Substitutions in a minibinder against a DUF4065 domain-containing protein

A tryptophan in one of the target's loops, followed closely by a glutamine and a tyrosine, is the most distinctive residue of this site. The target is a DUF4065 domain-containing protein from Leptotrichiaceae, possibly just one domain of it, and the binder was a 64-residue minibinder. Structures and outcomes here were all computed, with no affinity ever measured.

Target sequence: MITALNIANNFLERAFAENISISPMKMQKLIYILYKEYLRRTGRALFSERFEAWQYGPVLPNVYSEFKGYKSGAIKNFALDADNSITKVKMVPGSDFFNVFNEVWHEYAGYSGVELSRFTHQEHGAWERAINDNTFILKDENIREEESYV

Starting binder: MAEEFLLVKIDKNGKIIGSVDGLSRAEVRRLRRNYRRFRRELREFLRENGPEAYYEFEKLYFFN

Computed backbone of the complex, before any changes:
Amino acid sequence: MITALNIANNFLERAFAENISISPMKMQKLIYILYKEYLRRTGRALFSERFEAWQYGPVLPNVYSEFKGYKSGAIKNFALDADNSITKVKMVPGSDFFNVFNEVWHEYAGYSGVELSRFTHQEHGAWERAINDNTFILKDENIREEESYV
Amino acid sequence: MAEEFLLVKIDKNGKIIGSVDGLSRAEVRRLRRNYRRFRRELREFLRENGPEAYYEFEKLYFFN
Repeated sequence: MITALNIANNFLERAFAENISISPMKMQKLIYILYKEYLRRTGRALFSERFEAWQYGPVLPNVYSEFKGYKSGAIKNFALDADNSITKVKMVPGSDFFNVFNEVWHEYAGYSGVELSRFTHQEHGAWERAINDNTFILKDENIREEESYV
Repeated sequence: MAEEFLLVKIDKNGKIIGSVDGLSRAEVRRLRRNYRRFRRELREFLRENGPEAYYEFEKLYFFN
């Protein structure tokens, strides 16, 4: 089982290597887009954590809690697990994770958090449905139905 | 073919320094604590600022 913070470290590793900034908002959206694309292509959820429908799009509380201290600035350090290790998903060439992660990074890493937030407000998308049905939790059945944003 | 996720530990430079057998009990407890802390922070914010301030909570932490 993996966590959203494991995936956050994959994004941070790539961002640090390429000198690209990821704010807390951008991190939330990159993780959501990866989750959505992986679910849409494979039919499998990356993790069991549930996205909440916040004003600026989908949010994972534990990702929020980890990076909230950076506010609107760039995240500077990896997330540490309980034993102070930096843990990430192994990038296995040819795997679905490897392919989807690299495609999401290639397509979306250049956008700001605000720009990515706008994509998640897609009409009839999972975020809008979670608000309209007053559950405020995005459902996998609705996430799975979203088309690629670009 | 079903994909299985492998987790690895890395150093600050991205070098793989170990493998992970799964989510440890300590990590589960940490994540559960962080979630409870978040819920407490939100509840306290709404108590201080009124129940309609929910969206202001988000602005404080993303745009400040």

Each mutant was built on the best design so far, called the reference, and compared with it. Substitutions always refer to the binder.

The first mutant combined p.Val8Ile and p.Leu31Ala. Val8, in the binder's strand, paired its backbone with target Lys88 and packed against Lys88 and Lys90, while Leu31, in the first helix, touched target Asn62. Predicted binding was much weaker. The complex could not be modelled with confidence, so neither the contacts nor the responsible substitution could be identified.

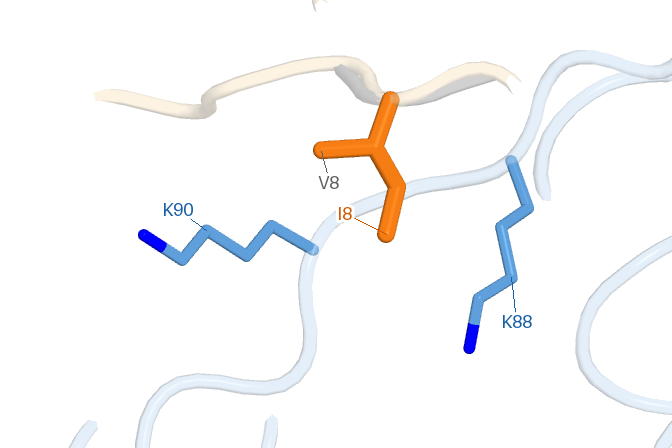
The p.Val8Ile site with target Lys88 and Lys90, showing the old side chain in gray, the new one in orange and target residues in blue. The close-ups each come from a single predicted structure, whose polar contacts are dashed; the discussion ignores those that don't recur across predictions.

Next came p.Arg30Ser, in the first helix. The arginine formed a salt bridge with target Glu66, hydrogen-bonded to the Leu80 backbone and lay against Asp81 and Ala82. This was predicted to weaken binding greatly. Serine only grazed Ala82, and was presumably too short, as well as uncharged, to serve this acidic patch.

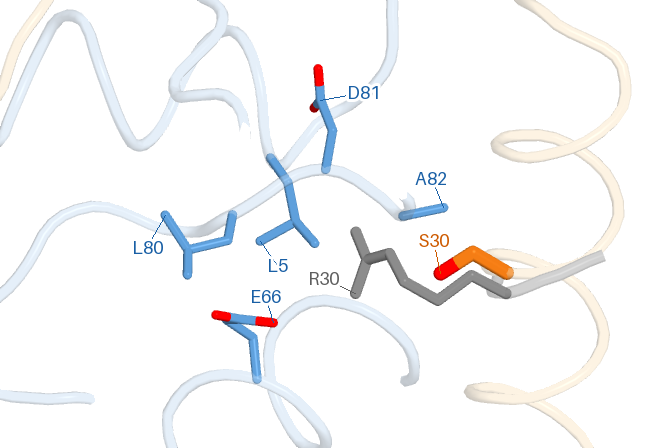
The p.Arg30Ser site with target Glu66, Leu80, Asp81 and Ala82.

The substitution p.Phe38Ala removed a ring in the same helix that rested on target Trp54, Pro61 and Tyr64. Predicted binding was stronger, and this became the reference. Alanine kept Pro61 and Tyr64 and gained a backbone hydrogen bond to Ser65, while binder Asn34 now bonded to the target's Asn62 backbone. The smaller side chain probably let the helix settle closer.

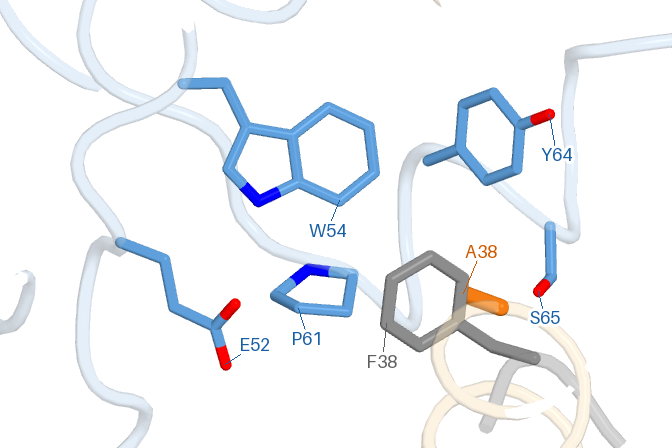
The p.Phe38Ala site with target Trp54, Pro61, Tyr64 and Ser65.

In the strand, p.Ile10Tyr replaced a residue that packed against target Phe78, Ile86 and Lys88 and paired its backbone with Ile86. Predicted binding became far weaker. Tyrosine kept the pairing but lost Phe78, and binder Val8 stopped packing on Lys88. The bulky ring may have disturbed the strand's fit.

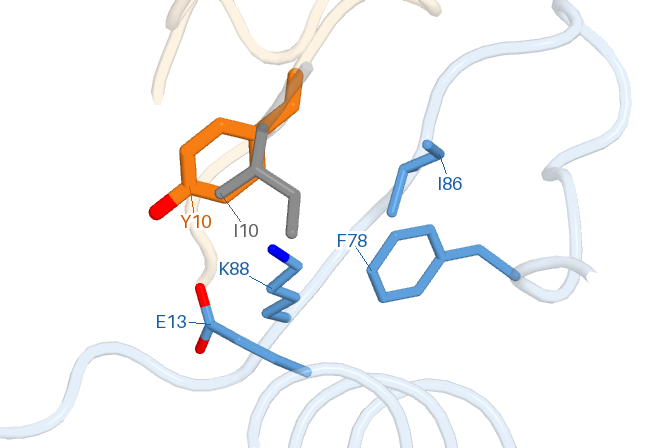
The p.Ile10Tyr site with target Phe78, Ile86 and Lys88.

With p.Tyr55Pro, the second helix lost a tyrosine that touched target Gln55. Predicted binding was about the same. Proline also touched Gln55, suggesting that the aromatic ring contributed little.

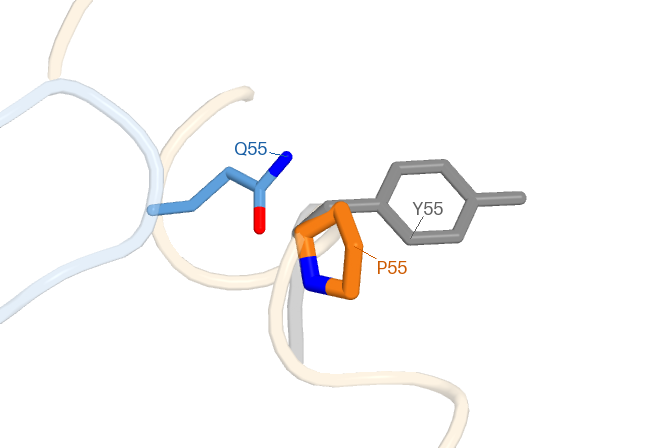
The p.Tyr55Pro site with target Gln55.

Another mutant paired p.Ile10Tyr with p.Leu31Ala. Ile10 held its place against target Phe78, Ile86 and Lys88, and Leu31 in this reference touched target Thr3 and Leu5. Together they were predicted to weaken binding severely, and no reliable complex emerged. The tyrosine had been very costly alone, so the alanine's share remained unknown.

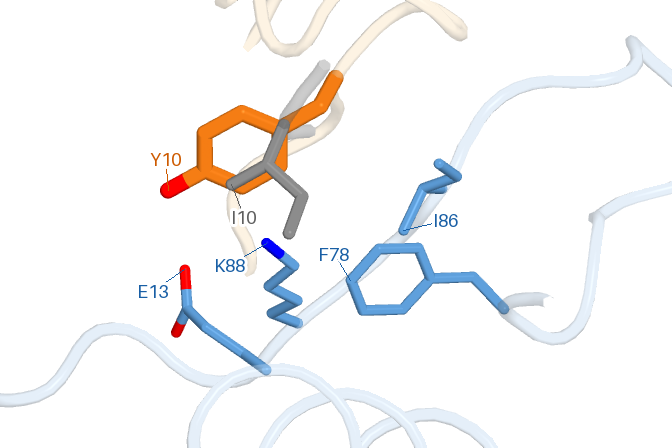
The p.Ile10Tyr site in the double mutant, with target Phe78, Ile86 and Lys88.

The substitution p.Glu58Asp shortened a second-helix residue that lay along target Trp54, Gln55 and Tyr56 and hydrogen-bonded to the backbone of the latter two. It left predicted binding essentially unchanged. Aspartate made the same contacts, so either length of carboxylate apparently reached the loop.

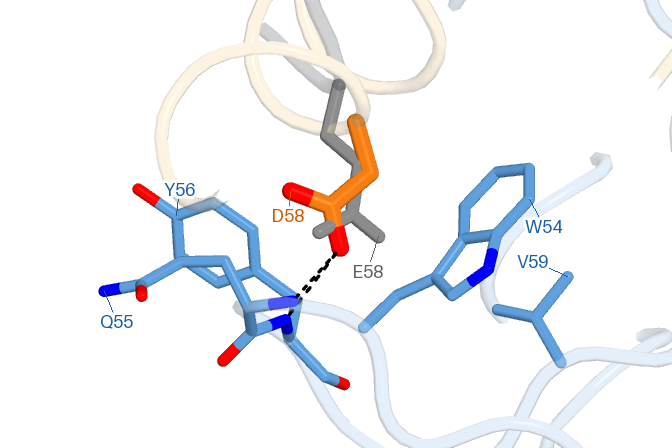
The p.Glu58Asp site with target Trp54, Gln55 and Tyr56.

Then p.Leu6Ile and p.Tyr54Gln came together. Leu6, just before the strand, packed on target Lys90 and paired with its backbone. Binder Tyr54, in the second helix, touched target Trp54 and Gln55 and hydrogen-bonded to the Ala53 and Gln55 backbone. Predicted binding was much stronger, making this the new reference. Ile6 kept the leucine's contacts, Gln54 touched only Gln55, and binder Phe62 regained a contact with target Trp54. A branched isoleucine may suit the extended backbone, or glutamine may crowd the loop less, but neither was tested alone.

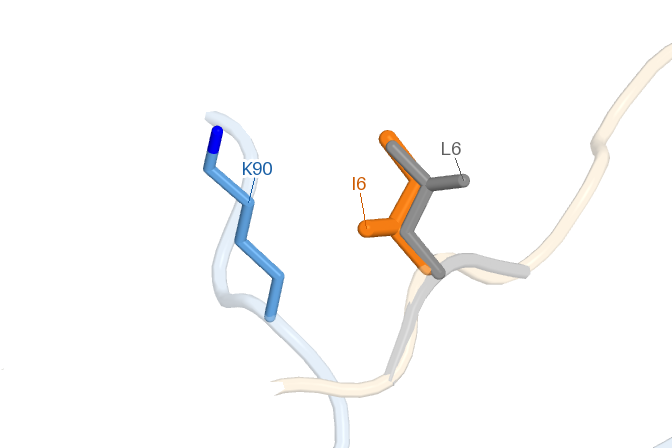
The p.Leu6Ile site with target Lys90.

The same positions changed again in p.Ile6Glu and p.Gln54Tyr, where isoleucine had been against target Lys90 and glutamine against target Gln55. The pair was predicted to weaken binding. Glu6 added a salt bridge to Lys90, while Tyr54 bonded to the target's Ala53 backbone and binder Phe62 lost target Trp54 again. The new charge pair was evidently not enough, though either substitution could have caused the decline.

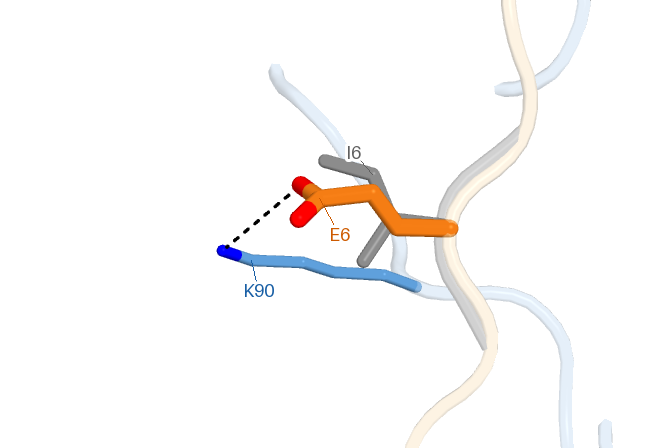
The p.Ile6Glu site with target Lys90.

With p.Arg30Thr, the arginine that engaged target Glu66, Leu80, Asp81 and Ala82 was replaced again. Predicted binding was weaker. Threonine merely brushed Ala82, and binder Asn34 lost its hydrogen bonds to target Asn62 and Glu66. As with serine, the likely cause was the loss of reach and positive charge.

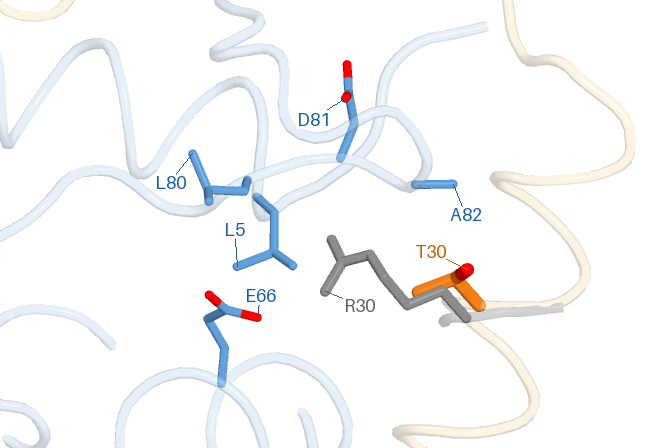
The p.Arg30Thr site with target Glu66, Leu80, Asp81 and Ala82.

In the loop after the strand, p.Lys12Ala trimmed a lysine that only skimmed target Phe78 and Ile86. Predicted binding held steady. Alanine was just as marginal, as expected at the rim of an interface.

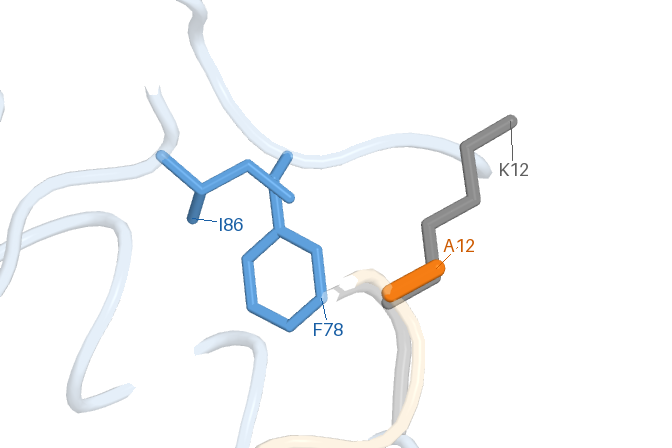
The p.Lys12Ala site with target Phe78 and Ile86.

The substitution p.Arg37Lys altered a first-helix residue in faint contact with target Ser65. It made no appreciable difference to predicted binding. The lysine sat near the like charge of target Lys68, apparently at little cost.

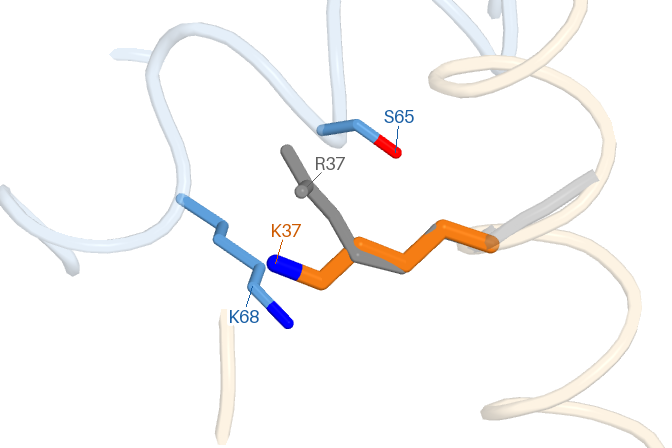
The p.Arg37Lys site with target Ser65 and Lys68.

Next, p.Glu3Asp accompanied p.Ile10Tyr. Glu3, in the opening loop, hydrogen-bonded to target Tyr38, Ser95 and the Phe97 backbone, close to Asp96, while Ile10 lay against Phe78, Ile86 and Lys88. Predicted binding was weaker. Asp3 kept Tyr38 but lost Ser95, and Tyr10 again lost Phe78 as binder Val8 came off Lys88. Given its earlier behavior, the tyrosine was the likelier cause, although the aspartate's effect was not isolated.

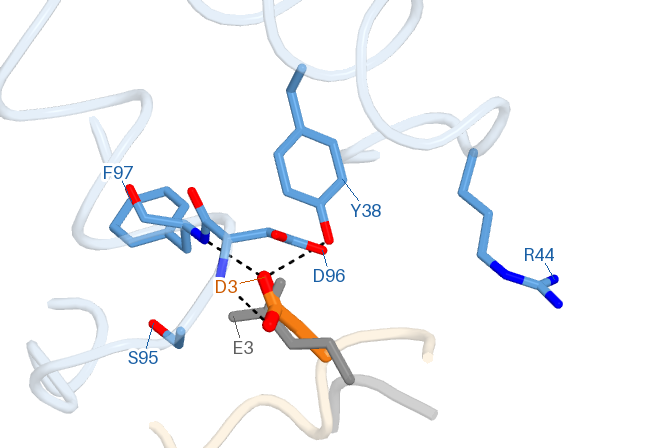
The p.Glu3Asp site with target Tyr38, Ser95, Asp96 and Phe97.

The combination of p.Ile10Phe and p.Ala38His changed the isoleucine beside target Phe78, Ile86 and Lys88 and the alanine against target Pro61, Tyr64 and Ser65. It was predicted to weaken binding sharply. Phe10 retained the isoleucine's contacts. His38 reached target Trp54 but lost the Ser65 bond, and binder Asn34 lost its hold on Asn62 and Ser65. This fitted the idea that a ring at 38 props the helix away, though Phe10 may have contributed too.

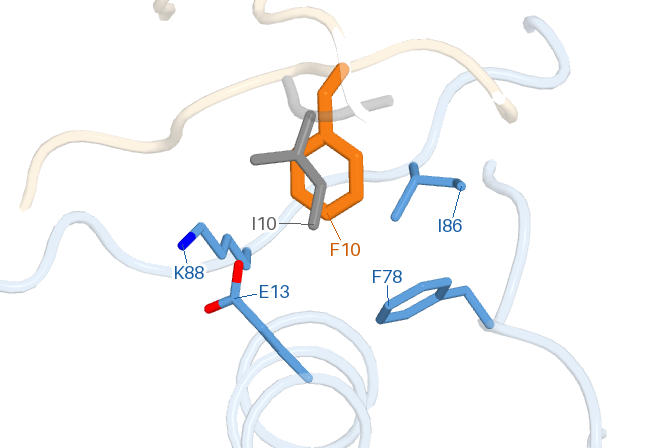
The p.Ile10Phe site with target Phe78, Ile86 and Lys88.

In the second helix, p.Lys59Ile replaced a lysine resting on target Tyr56. Predicted binding was similar. Isoleucine rested there too, suggesting that the contact did not need a charge.

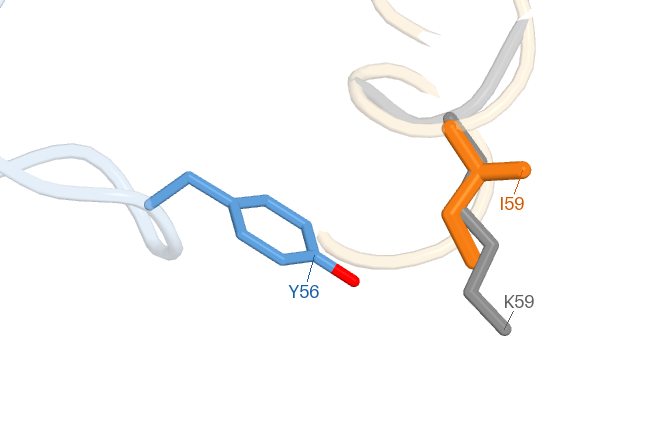
The p.Lys59Ile site with target Tyr56.

Both ends of the binder changed with p.Met1Phe and p.Phe63Ile. Met1 had no lasting target contact, whereas Phe63 packed against target Met25, Tyr56 and Val114. Predicted binding hardly moved. Phe1 found no stable partner and Ile63 kept only Tyr56, but binder Phe62 picked up target Gln28 and Val59, perhaps compensating.

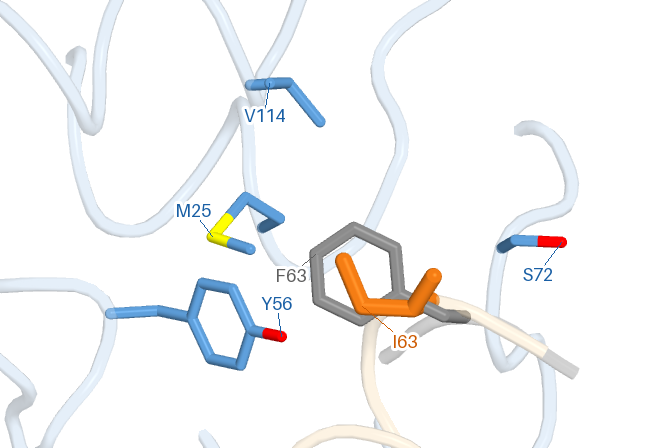
The p.Phe63Ile site with target Met25, Tyr56 and Val114.

The substitutions p.Ile10Val and p.Lys59Met changed the residues against target Phe78, Ile86 and Lys88 and against target Tyr56, respectively. Predicted binding stayed level. Met59 still touched Tyr56, and Val10 kept Ile86 and Lys88 but lost Phe78. Losing Phe78 was therefore unlikely to explain the tyrosine results by itself, and a compact, branched shape probably mattered more.

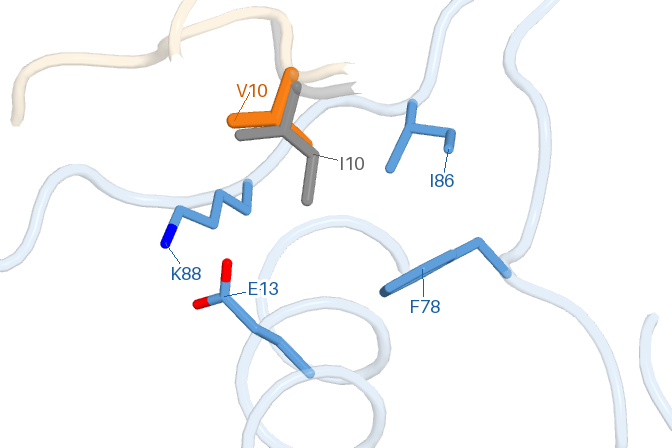
The p.Ile10Val site with target Phe78, Ile86 and Lys88.

In the first helix, p.Ala26Asn enlarged a residue that scarcely reached target Ala82. Predicted binding was effectively unaltered. Asparagine was equally peripheral, which probably explained the indifference.

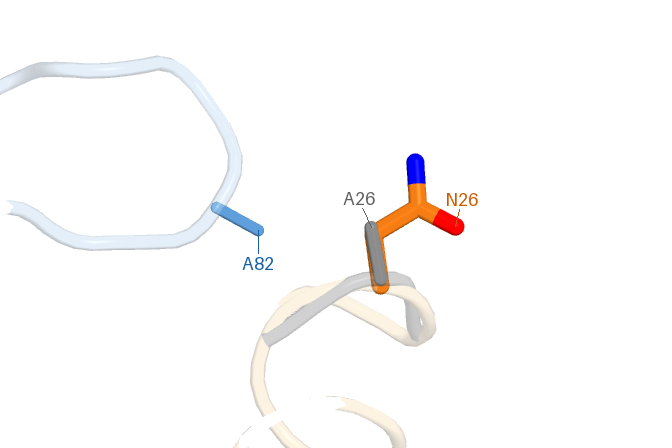
The p.Ala26Asn site with target Ala82.

The best design overall carried p.Leu6Ile, p.Phe38Ala and p.Tyr54Gln. Its interface was modelled with confidence, and its predicted binding was much stronger than that of the start.

Final binder: MAEEFILVKIDKNGKIIGSVDGLSRAEVRRLRRNYRRARRELREFLRENGPEAQYEFEKLYFFN

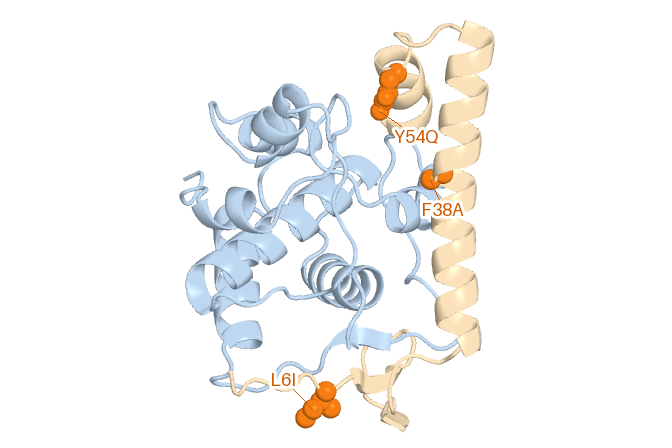
The whole final complex, with the target in pale blue, the binder in pale orange and the side chains that differ from the start as orange spheres.

For this target, the predictions favored a binder strand paired along target Ile86 to Lys90, with compact, branched isoleucine or valine at binder position 10. Every mutant with an aromatic residue there had weaker predicted binding. In the first helix, they favored long, positive Arg30 facing target Glu66 and Asp81, rather than serine or threonine, and small Ala38 against target Pro61 and Tyr64, rather than a ring. Binder Ile6 and Gln54 were favored as a pair, and trading them for glutamate and tyrosine was disfavored despite an added salt bridge.

At binder position 58, either glutamate or aspartate served to bond with the backbone of the target's tryptophan loop. Binder Phe5, Leu7 and Phe62 supplied hydrophobic packing and Lys9, Arg39 and Glu41 supplied salt bridges, but these were never varied. Binder positions 12, 26, 37, 55 and 59 tolerated the replacements tried. The main things the predictions argued against were bulk at 10 and 38 and a short, neutral side chain at 30.